# Tuning a nanobody against a GFA family protein

The starting design is a 116-residue nanobody (VHH) set against a GFA family protein from Cellvibrionales. Every structure and binding outcome here is computed, not measured.

Target sequence: MTIRKGGCLCGQVKYFFHADKVDAVSCYCRDCQRATGSPLTTVVAVSADHLNVEGPTNTYSNKSASDRNVTRHFCPNCGSQLFTEAEMVPGVKFVKCSTLDHPSEAVTSANFWLSSAARWAPIDEKIACFDENPDG

Starting nanobody: QVQLVESGGGLVQPRGSLRLSCAASGFTKTTFLMSWYRQAPGKEREMVSTISSRGYTINYSDSVKGRFTISRDNAKNTVYLHMNSLKPEDTAVYYCNAFGFFDGPWGQGTQVTVSS

The two are predicted to dock like this:
């Protein structure tokens, strides 16, 4: 498996994991927009046991629309968000693909929460597009 | 409605094999991740394996790596867990999860029992 490395803007936090492909998705929800200061965030799912993180991180947790905890991990010095944990999927960390050393290696397969996207957001309509998650 | 149905559990001898299935209905276009979890009596639910929507990214817990294989058949909207070299420690209720983004349904679970 190929080693994938990344880190924060200031270099104090570094991480790596092994993956043959970086199969990613993008989320346009309001929480993701506010958390990143960006119209979207793009993530890859990594087993928590297999994401190796060096350096100090702080966390912020809030409830999603479905009343499930989402915990975001960021560098306390520069503010870069590095990965997210979701109560719904314990044991998995969602790595922010924009923090990879080689972010162009990520290939997105879907866009989620497009109903919340800003009018000016760039959207790749050639991949699967969803207004939100499945209803329930 | 979105539904997940696990099947294929049962009683098996050590070093035996089972294939679990998770059939999804009404859901496949919105999944980011399909996963298998398990919960043994008195223990917390733990991740076993995950597979991305196109099947390009696959994760295994260390306890099952090399013994279990996850796969998906998108034409049938079904995810499989091929379990080989089963151990008594693999005894648990196995759950399928379909994760859209920050939310998604769980299945009802299927019991796997490996005799000691």
């Amino acid at each position: 498996m190929t080693i994938r490395k990344g880190g924060c803007l200031c270099g104090q936090v570094k991480y790596f994991f092994h993956a043959d492909k970086v199969d990613a998705v993008s989320c346009y929800c309001r929480d993701c927009q506010r958390a990143t200061g960006s119209p979207l965030t793009t993530v890859v799912a990594v087993s928590a046991d297999h994401l190796n993180v060096e350096g100090p991180t702080n966390t912020y947790s809030n409830k999603s629309a479905s009343d499930r905890n989402v915990t975001r991990h960021f560098c306390p010095n520069c503010g870069s968000q590095l990965f997210t944990e979701a109560e719904m999927v314990p044991g998995v960390k969602f790595v922010k693909c924009s923090t990879l050393d080689h972010p162009s290696e990520a290939v997105t397969s879907a866009n989620f929460w497009l109903s919340s996207a800003a009018r000016w957001a760039p959207i790749d309509e050639k991949i699967a597009c969803f207004d939100e998650n499945p209803d329930g | 409605q979105v539904q997940l149905v696990e099947s294929g559990g049962g009683l098996v001898q050590p070093r035996g094999s089972l294939r679990l299935s998770c059939a999804a209905s009404g859901f496949t276009k919105t999944t980011f991740l399909m996963s298998w979890y398990r919960q043994a009596p008195g223990k917390e639910r733990e991740m076993v394996s995950t597979i991305s929507s196109r099947g390009y990214t696959i994760n295994y817990s260390d306890s099952v790596k090399g013994r279990f294989t996850i796969s998906r058949d998108n034409a049938k909207n079904t995810v499989y867990l091929h379990m080989n070299s089963l151990k008594p420690e693999d005894t648990a209720v196995y759950y399928c999860n379909a994760f859209g983004f920050f939310d998604g349904p769980w299945g009802q679970g299927t019991q796997v029992t490996v005799s000691s």

Numbering runs sequentially along each chain, without an antibody scheme. Target residues are labelled as such, and all others are the nanobody's.

In CDR1, Phe32 rests on a hydrophobic patch of target Val25, Val43, Phe94 and Phe112. CDR2 hydrogen-bonds around target Asp23, while CDR3 and the framework meet target Met88, Val89 and Pro90. Each trial mutates the reference, the best design so far.

## Trial 1

Does changing threonine 57 to asparagine, glycine 100 to proline and phenylalanine 101 to proline improve complementarity with the target?

Result: Yes, predicted binding improves greatly, and this becomes the reference.

In CDR2, Asn57 keeps threonine's hydrogen bonds to the backbone of target Lys21 and Asp23, and now also leans on the latter. In CDR3, Pro100 settles against target Phe112, Asn133 and Pro134, where glycine made little contact. Pro101 gives up phenylalanine's hydrophobic contacts and its backbone bond to target Asn133. The prolines may compensate by stiffening the loop, though no mutation is tested alone.

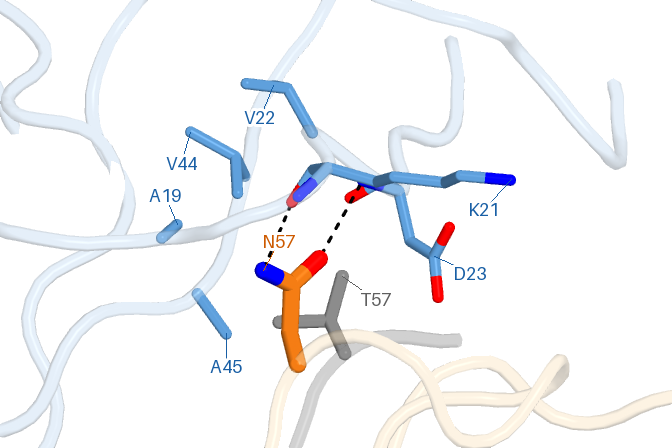
Threonine 57 to asparagine near target Lys21 and Asp23, with the old side chain gray, the new one orange and target residues blue. Throughout, dashed lines are the polar contacts of just the one model drawn; the text goes by what most predictions agree on, which may be fewer bonds.

## Trial 2

Would changing phenylalanine 32 to tyrosine and tyrosine 56 to glycine make a stronger or weaker candidate?

Result: Stronger, the prediction suggests, so both mutations carry forward.

Tyr32 stays on target Val25 and Phe112, shedding some hydrophobic contact but adding hydrogen bonds to the backbone of target Asp23 and Ala45. A ring with a hydroxyl plausibly suits a greasy patch edged by polar backbone. Gly56 loses tyrosine's packing on target Lys21 and Asp23 but keeps the backbone bond to the latter.

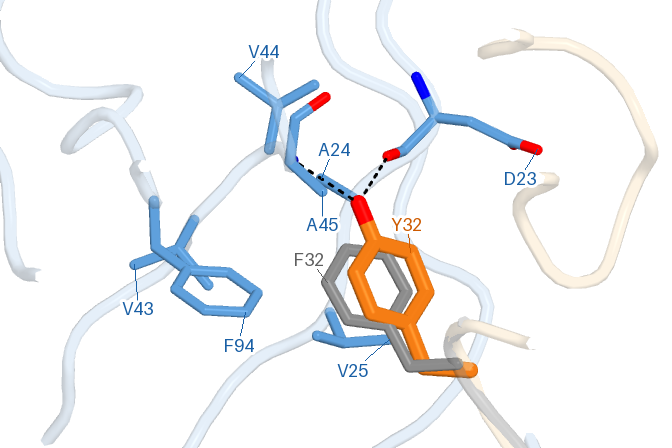
Phenylalanine 32 to tyrosine among target Asp23, Val25, Ala45 and Phe94.

## Trial 3

What do threonine 28 to glycine, tyrosine 32 to arginine and phenylalanine 102 to asparagine mean for target engagement?

Result: Probably much weaker engagement. The reference stays.

The variant cannot be placed reliably on the target. Thr28 only grazes the target's tail and Phe102 has no lasting contact, so suspicion falls on position 32, where a charge replaces a well-seated ring.

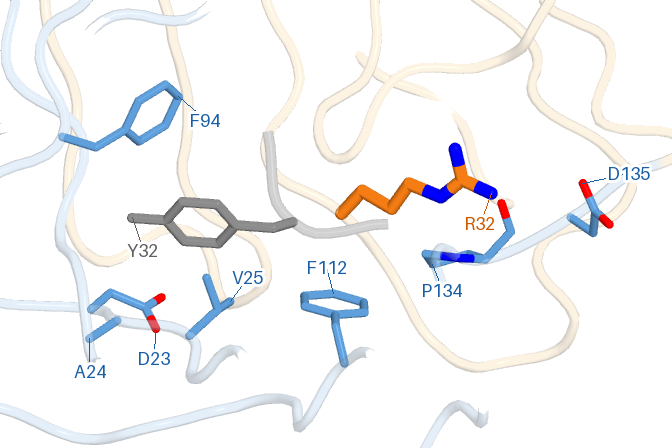
Tyrosine 32 to arginine near target Asp23, Val25 and Phe112.

## Trial 4

Where does changing threonine 31 to glycine and arginine 54 to methionine leave the design?

Result: About level with the reference in predicted binding, so neither is kept.

Gly31 loses a faint touch on target Pro134. Met54 lies against target Asp23 and Ser109 as arginine did, adding contact with target Val107 and a backbone bond to target Asp23. Arginine's charge appears dispensable here.

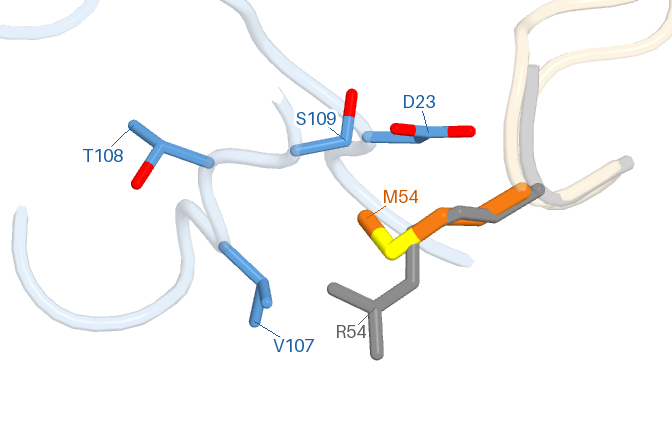
Arginine 54 to methionine beside target Asp23, Val107 and Ser109.

## Trial 5

Does changing asparagine 59 to arginine and proline 100 to isoleucine improve the fit?

Result: No, predicted binding worsens sharply. Both are dropped.

No dependable pose emerges. Asn59 hydrogen-bonds to the backbone of target Ser47, where arginine may be too long, and isoleucine lacks the backbone constraint that Pro100 brings beside target Phe112. Either could be responsible.

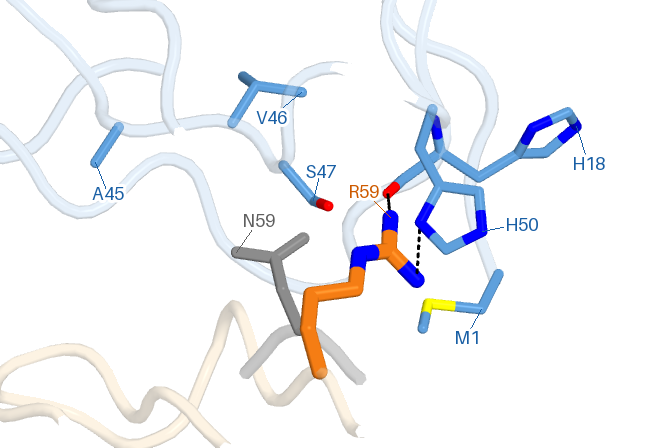
Asparagine 59 to arginine near target Ser47 and His50.

## Trial 6

Is a variant with glycine 55 to asparagine and phenylalanine 102 to tryptophan a stronger or weaker candidate?

Result: Far weaker, as modelled. The reference holds.

Its placement is uncertain, and the old contacts explain little: Gly55 just brushes target Asp23, and Phe102 has no regular partner. CDR2 may need glycine's flexibility, or tryptophan may crowd CDR3.

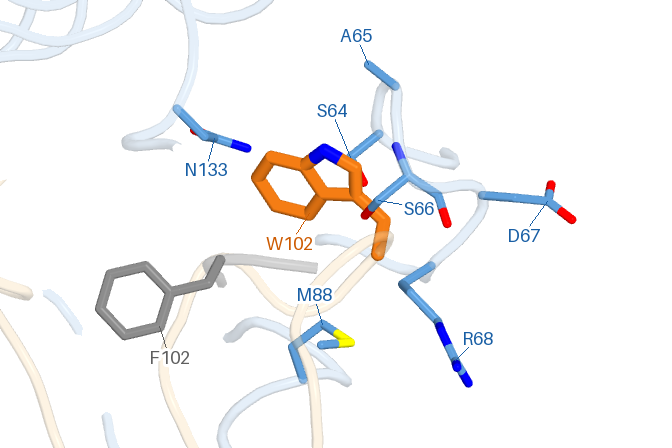
Phenylalanine 102 to tryptophan, overlaid on the earlier pose near target Ser66, Arg68 and Met88.

## Trial 7

How do threonine 31 to asparagine, leucine 33 to isoleucine and asparagine 57 to lysine affect engagement?

Result: Probably a large loss of engagement, so none is kept.

No convincing complex forms in the model. Thr31 is peripheral, but Leu33 sits on target Ala45 and Val92, where isoleucine's branching may fit poorly. Lysine may also fail to reproduce the short-range bonds from Asn57 to the target backbone.

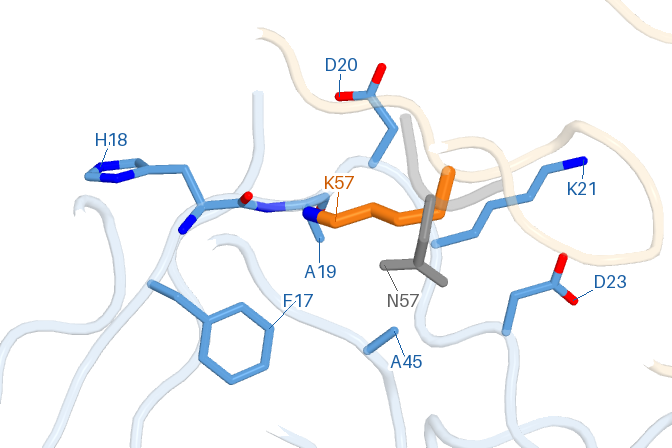
Asparagine 57 to lysine, overlaid on the earlier pose near target Asp20, Lys21 and Asp23.

## Trial 8

Where does a variant with lysine 29 to histidine and glycine 56 to tyrosine stand?

Result: Far behind the reference in the predictions, and it is set aside.

The pose is unresolved. Histidine replaces a long chain lying on target Phe130 with a shorter ring. Tyrosine at 56 was accommodated in earlier designs, so bulk alone is an incomplete explanation.

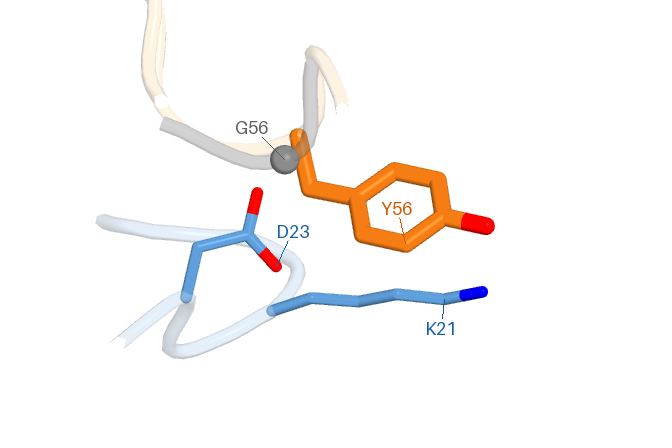
Glycine 56 to tyrosine beside target Lys21 and Asp23.

## Trial 9

Does changing tyrosine 32 to methionine, leucine 33 to methionine and serine 35 to tyrosine improve complementarity?

Result: No, computed binding is much worse. The reference remains.

The model finds no trustworthy arrangement. Methionine cannot supply the hydroxyl of Tyr32, and it is floppier than the leucine resting on target Ala45 and Val92. Tyrosine adds bulk at 35, where serine had no consistent contact.

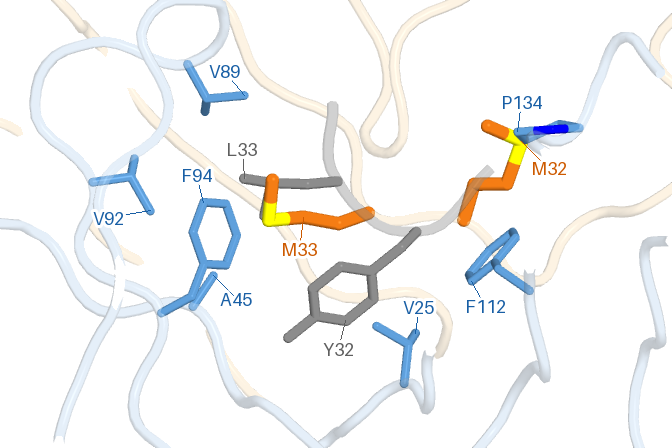
Tyrosine 32 and leucine 33, each changed to methionine, near target Val25, Ala45, Val92 and Phe94.

## Trial 10

Would leucine 33 to aspartate, asparagine 57 to isoleucine and phenylalanine 102 to leucine give a stronger or weaker candidate?

Result: Much weaker, by prediction. None carries forward.

There is no reliable pose to inspect. Aspartate would bring a charge against nonpolar target Ala45 and Val92, and isoleucine's side chain cannot hydrogen-bond to the target backbone. Both are likelier culprits than the loosely engaged position 102.

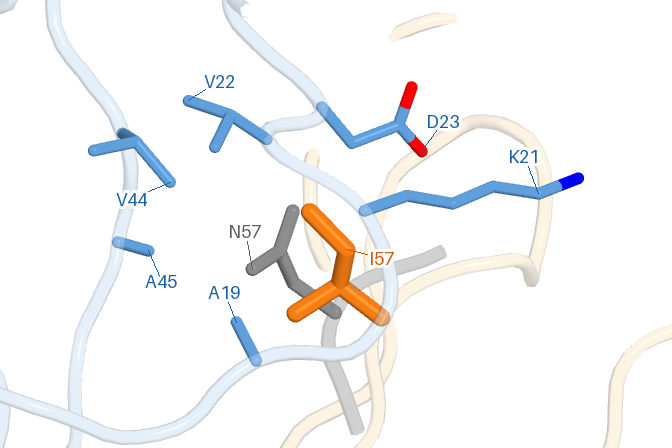
Asparagine 57 to isoleucine, overlaid on the earlier pose near target Lys21, Val22 and Asp23.

## Trial 11

What follows for engagement from phenylalanine 27 to aspartate and arginine 54 to serine?

Result: Probably weaker engagement. The reference is unchanged.

Neither residue at 27 holds the target steadily. Ser54 hydrogen-bonds to target Asp23 but no longer covers target Ser109. Ser53 loses its bond to that serine, and Asn57 trades the backbone of target Asp23 for that of target Ala45. Since methionine seemed acceptable at 54, length may matter more than charge.

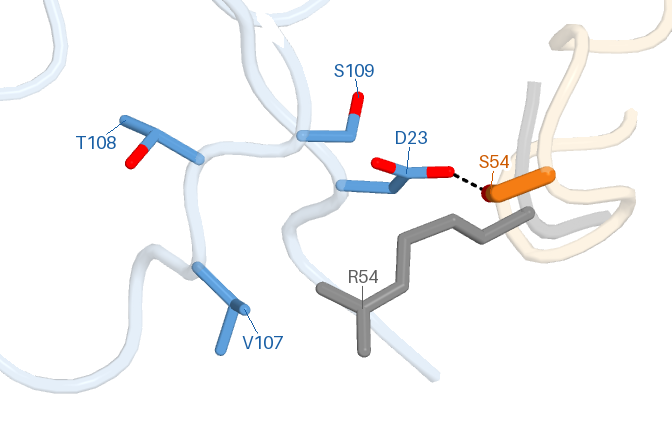
Arginine 54 to serine near target Asp23 and Ser109.

## Trial 12

How does a variant with tyrosine 32 to arginine and serine 52 to tyrosine compare with the reference?

Result: It is predicted to fall far behind, and is discarded.

Its position on the target is unclear. Arginine again displaces the ring at 32, while a bulky tyrosine replaces the small serine bonded to target Asp23. Both changes could disturb the same stretch of target.

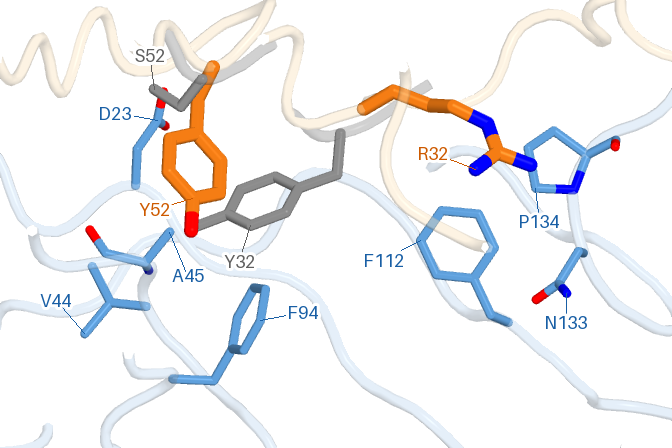
Tyrosine 32 to arginine and serine 52 to tyrosine, overlaid on the earlier pose near target Asp23, Ala45 and Phe112.

## Trial 13

Does changing leucine 33 to isoleucine and serine 35 to methionine improve the interface?

Result: No, modelled binding drops steeply. The reference stays.

Ile33 keeps target Ala45 but loses target Val92, while Met35 reaches target Val89. Next door, Tyr32 loses its hold on target Asp23 and Ala24. That may outweigh the new bonds from Asn57 and Asn59 to the backbone of target Ala45.

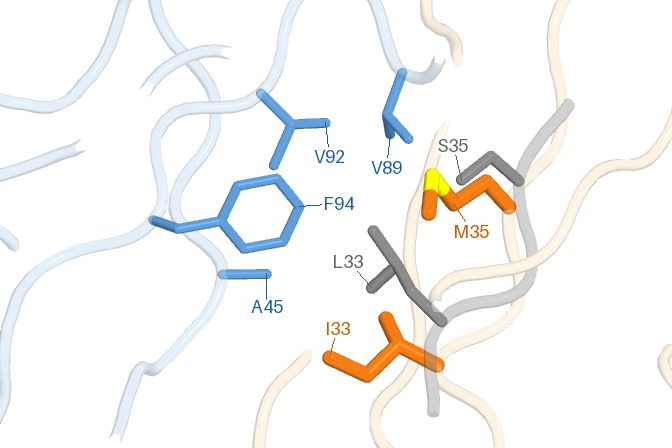
Leucine 33 to isoleucine and serine 35 to methionine near target Ala45, Val89, Val92 and Phe94.

## Trial 14

Do lysine 29 to arginine and glycine 56 to lysine make a stronger or weaker candidate?

Result: Far weaker in the model, so both are dropped.

No credible pose appears. Arginine keeps the charge but is broader than the lysine on target Phe130. Lys56 could hinder the backbone bond to target Asp23 or repel target Lys21. As in trial 8, the effects of positions 29 and 56 cannot be separated.

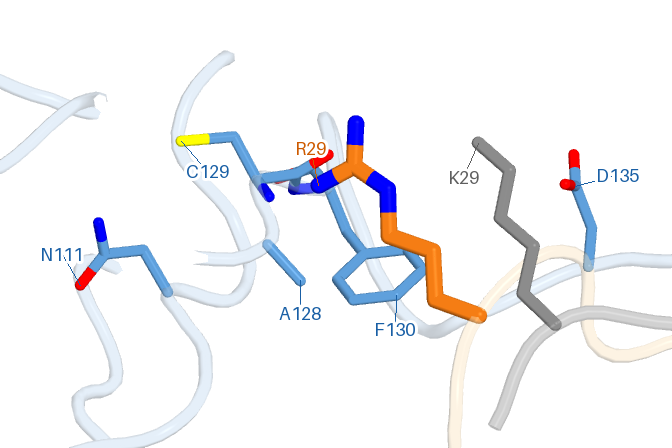
Lysine 29 to arginine, overlaid on the earlier pose near target Phe130 and Asp135.

## Trial 15

What is the consequence for engagement of leucine 33 to phenylalanine and proline 105 to isoleucine?

Result: Probably weaker engagement. Neither is kept.

Position 105 has no stable contact either way. Phe33 touches target Ala45 but not target Val92, and the nanobody shifts, perhaps to accommodate the ring. Arg54 gains a salt bridge to target Asp23 but nears the like-charged target Lys21, and Tyr32 lets go of target Ala45.

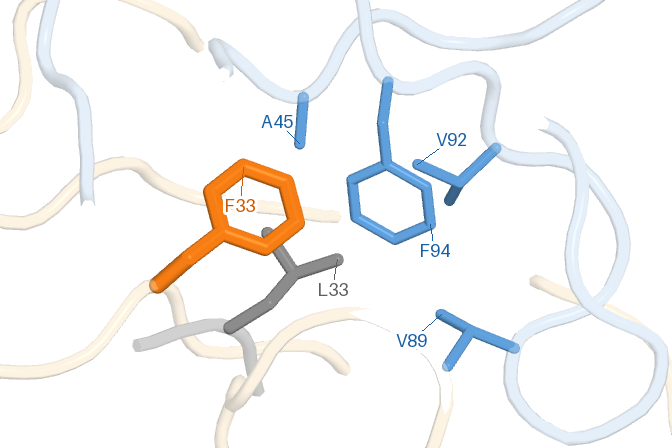
Leucine 33 to phenylalanine near target Ala45, Val92 and Phe94.

## Trial 16

Where do serine 52 to threonine and asparagine 59 to aspartate put the design?

Result: Ahead of the reference in predicted binding, making it the new reference.

Thr52 keeps serine's hydrogen bond to target Asp23 and adds packing, plausibly through its extra methyl group. Asp59 still lies on target Ser47 but exchanges the backbone bond there for a bond to target His50, a natural partner for a carboxylate.

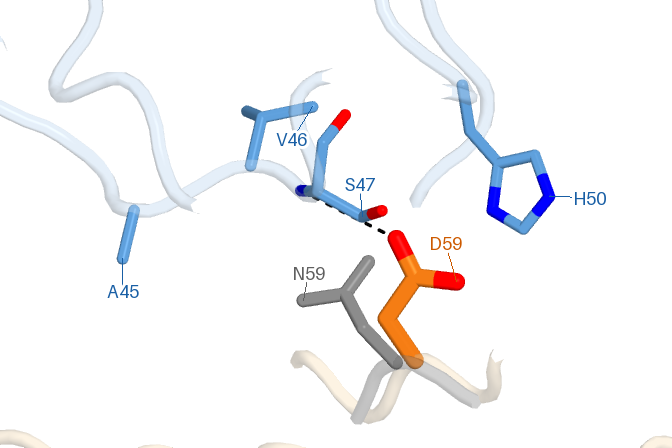
Asparagine 59 to aspartate beside target Ser47 and His50.

## Trial 17

Does changing tyrosine 32 to aspartate, glycine 56 to alanine and aspartate 59 to threonine improve complementarity?

Result: No, predicted binding is far worse. The reference stands.

The complex cannot be modelled with any certainty. Aspartate would put a charge on the hydrophobic patch, close to the like-charged target Asp23. Alanine restricts the backbone at 56, and threonine may not reach target His50.

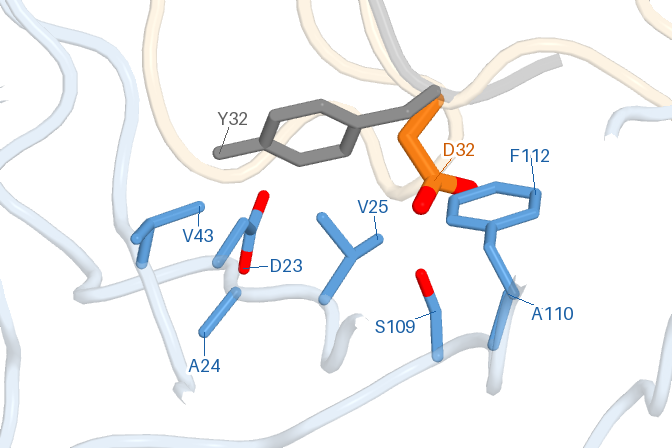
Tyrosine 32 to aspartate, overlaid on the earlier pose near target Asp23, Val25 and Phe112.

## What this target wants

The best design comes from trial 16 and carries the mutations of trials 1, 2 and 16. It is predicted to bind far better than the start, with a confidently modelled interface.

Final nanobody: QVQLVESGGGLVQPRGSLRLSCAASGFTKTTYLMSWYRQAPGKEREMVSTITSRGGNIDYSDSVKGRFTISRDNAKNTVYLHMNSLKPEDTAVYYCNAFPPFDGPWGQGTQVTVSS

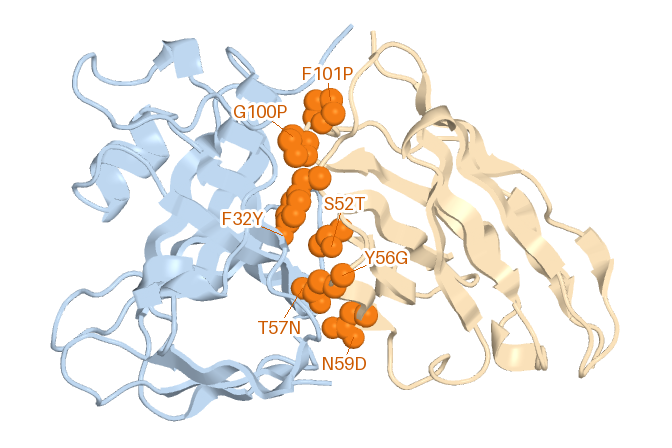
The final complex, with the target pale blue, the nanobody pale orange and side chains that differ from the start as orange spheres.

Because mutations always came in groups, preferences at single positions are inferences. The predictions favor a hydrophobic center with precise polar edges. Tyr32 covers target Val25, Phe94 and Phe112 while bonding to the target backbone, and Leu33 fits against target Ala45 and Val92. In CDR3, Phe99 meets target Val89 and Phe94, and the prolines at 100 and 101 lie by target Asn133.

Around target Asp23, the predictions favor compact hydrogen-bonding residues: Thr52, Asn57 and the backbone of Gly56. Further out, they favor aspartate at 59 for target His50, a long side chain at 54 for target Ser109, and lysine at 29 for target Phe130.

They argue against charge at 32 or 33, losing the ring at 32, reshaping Leu33, adding bulk at 35, and crowding CDR2 with large side chains at 52 or 55 to 57.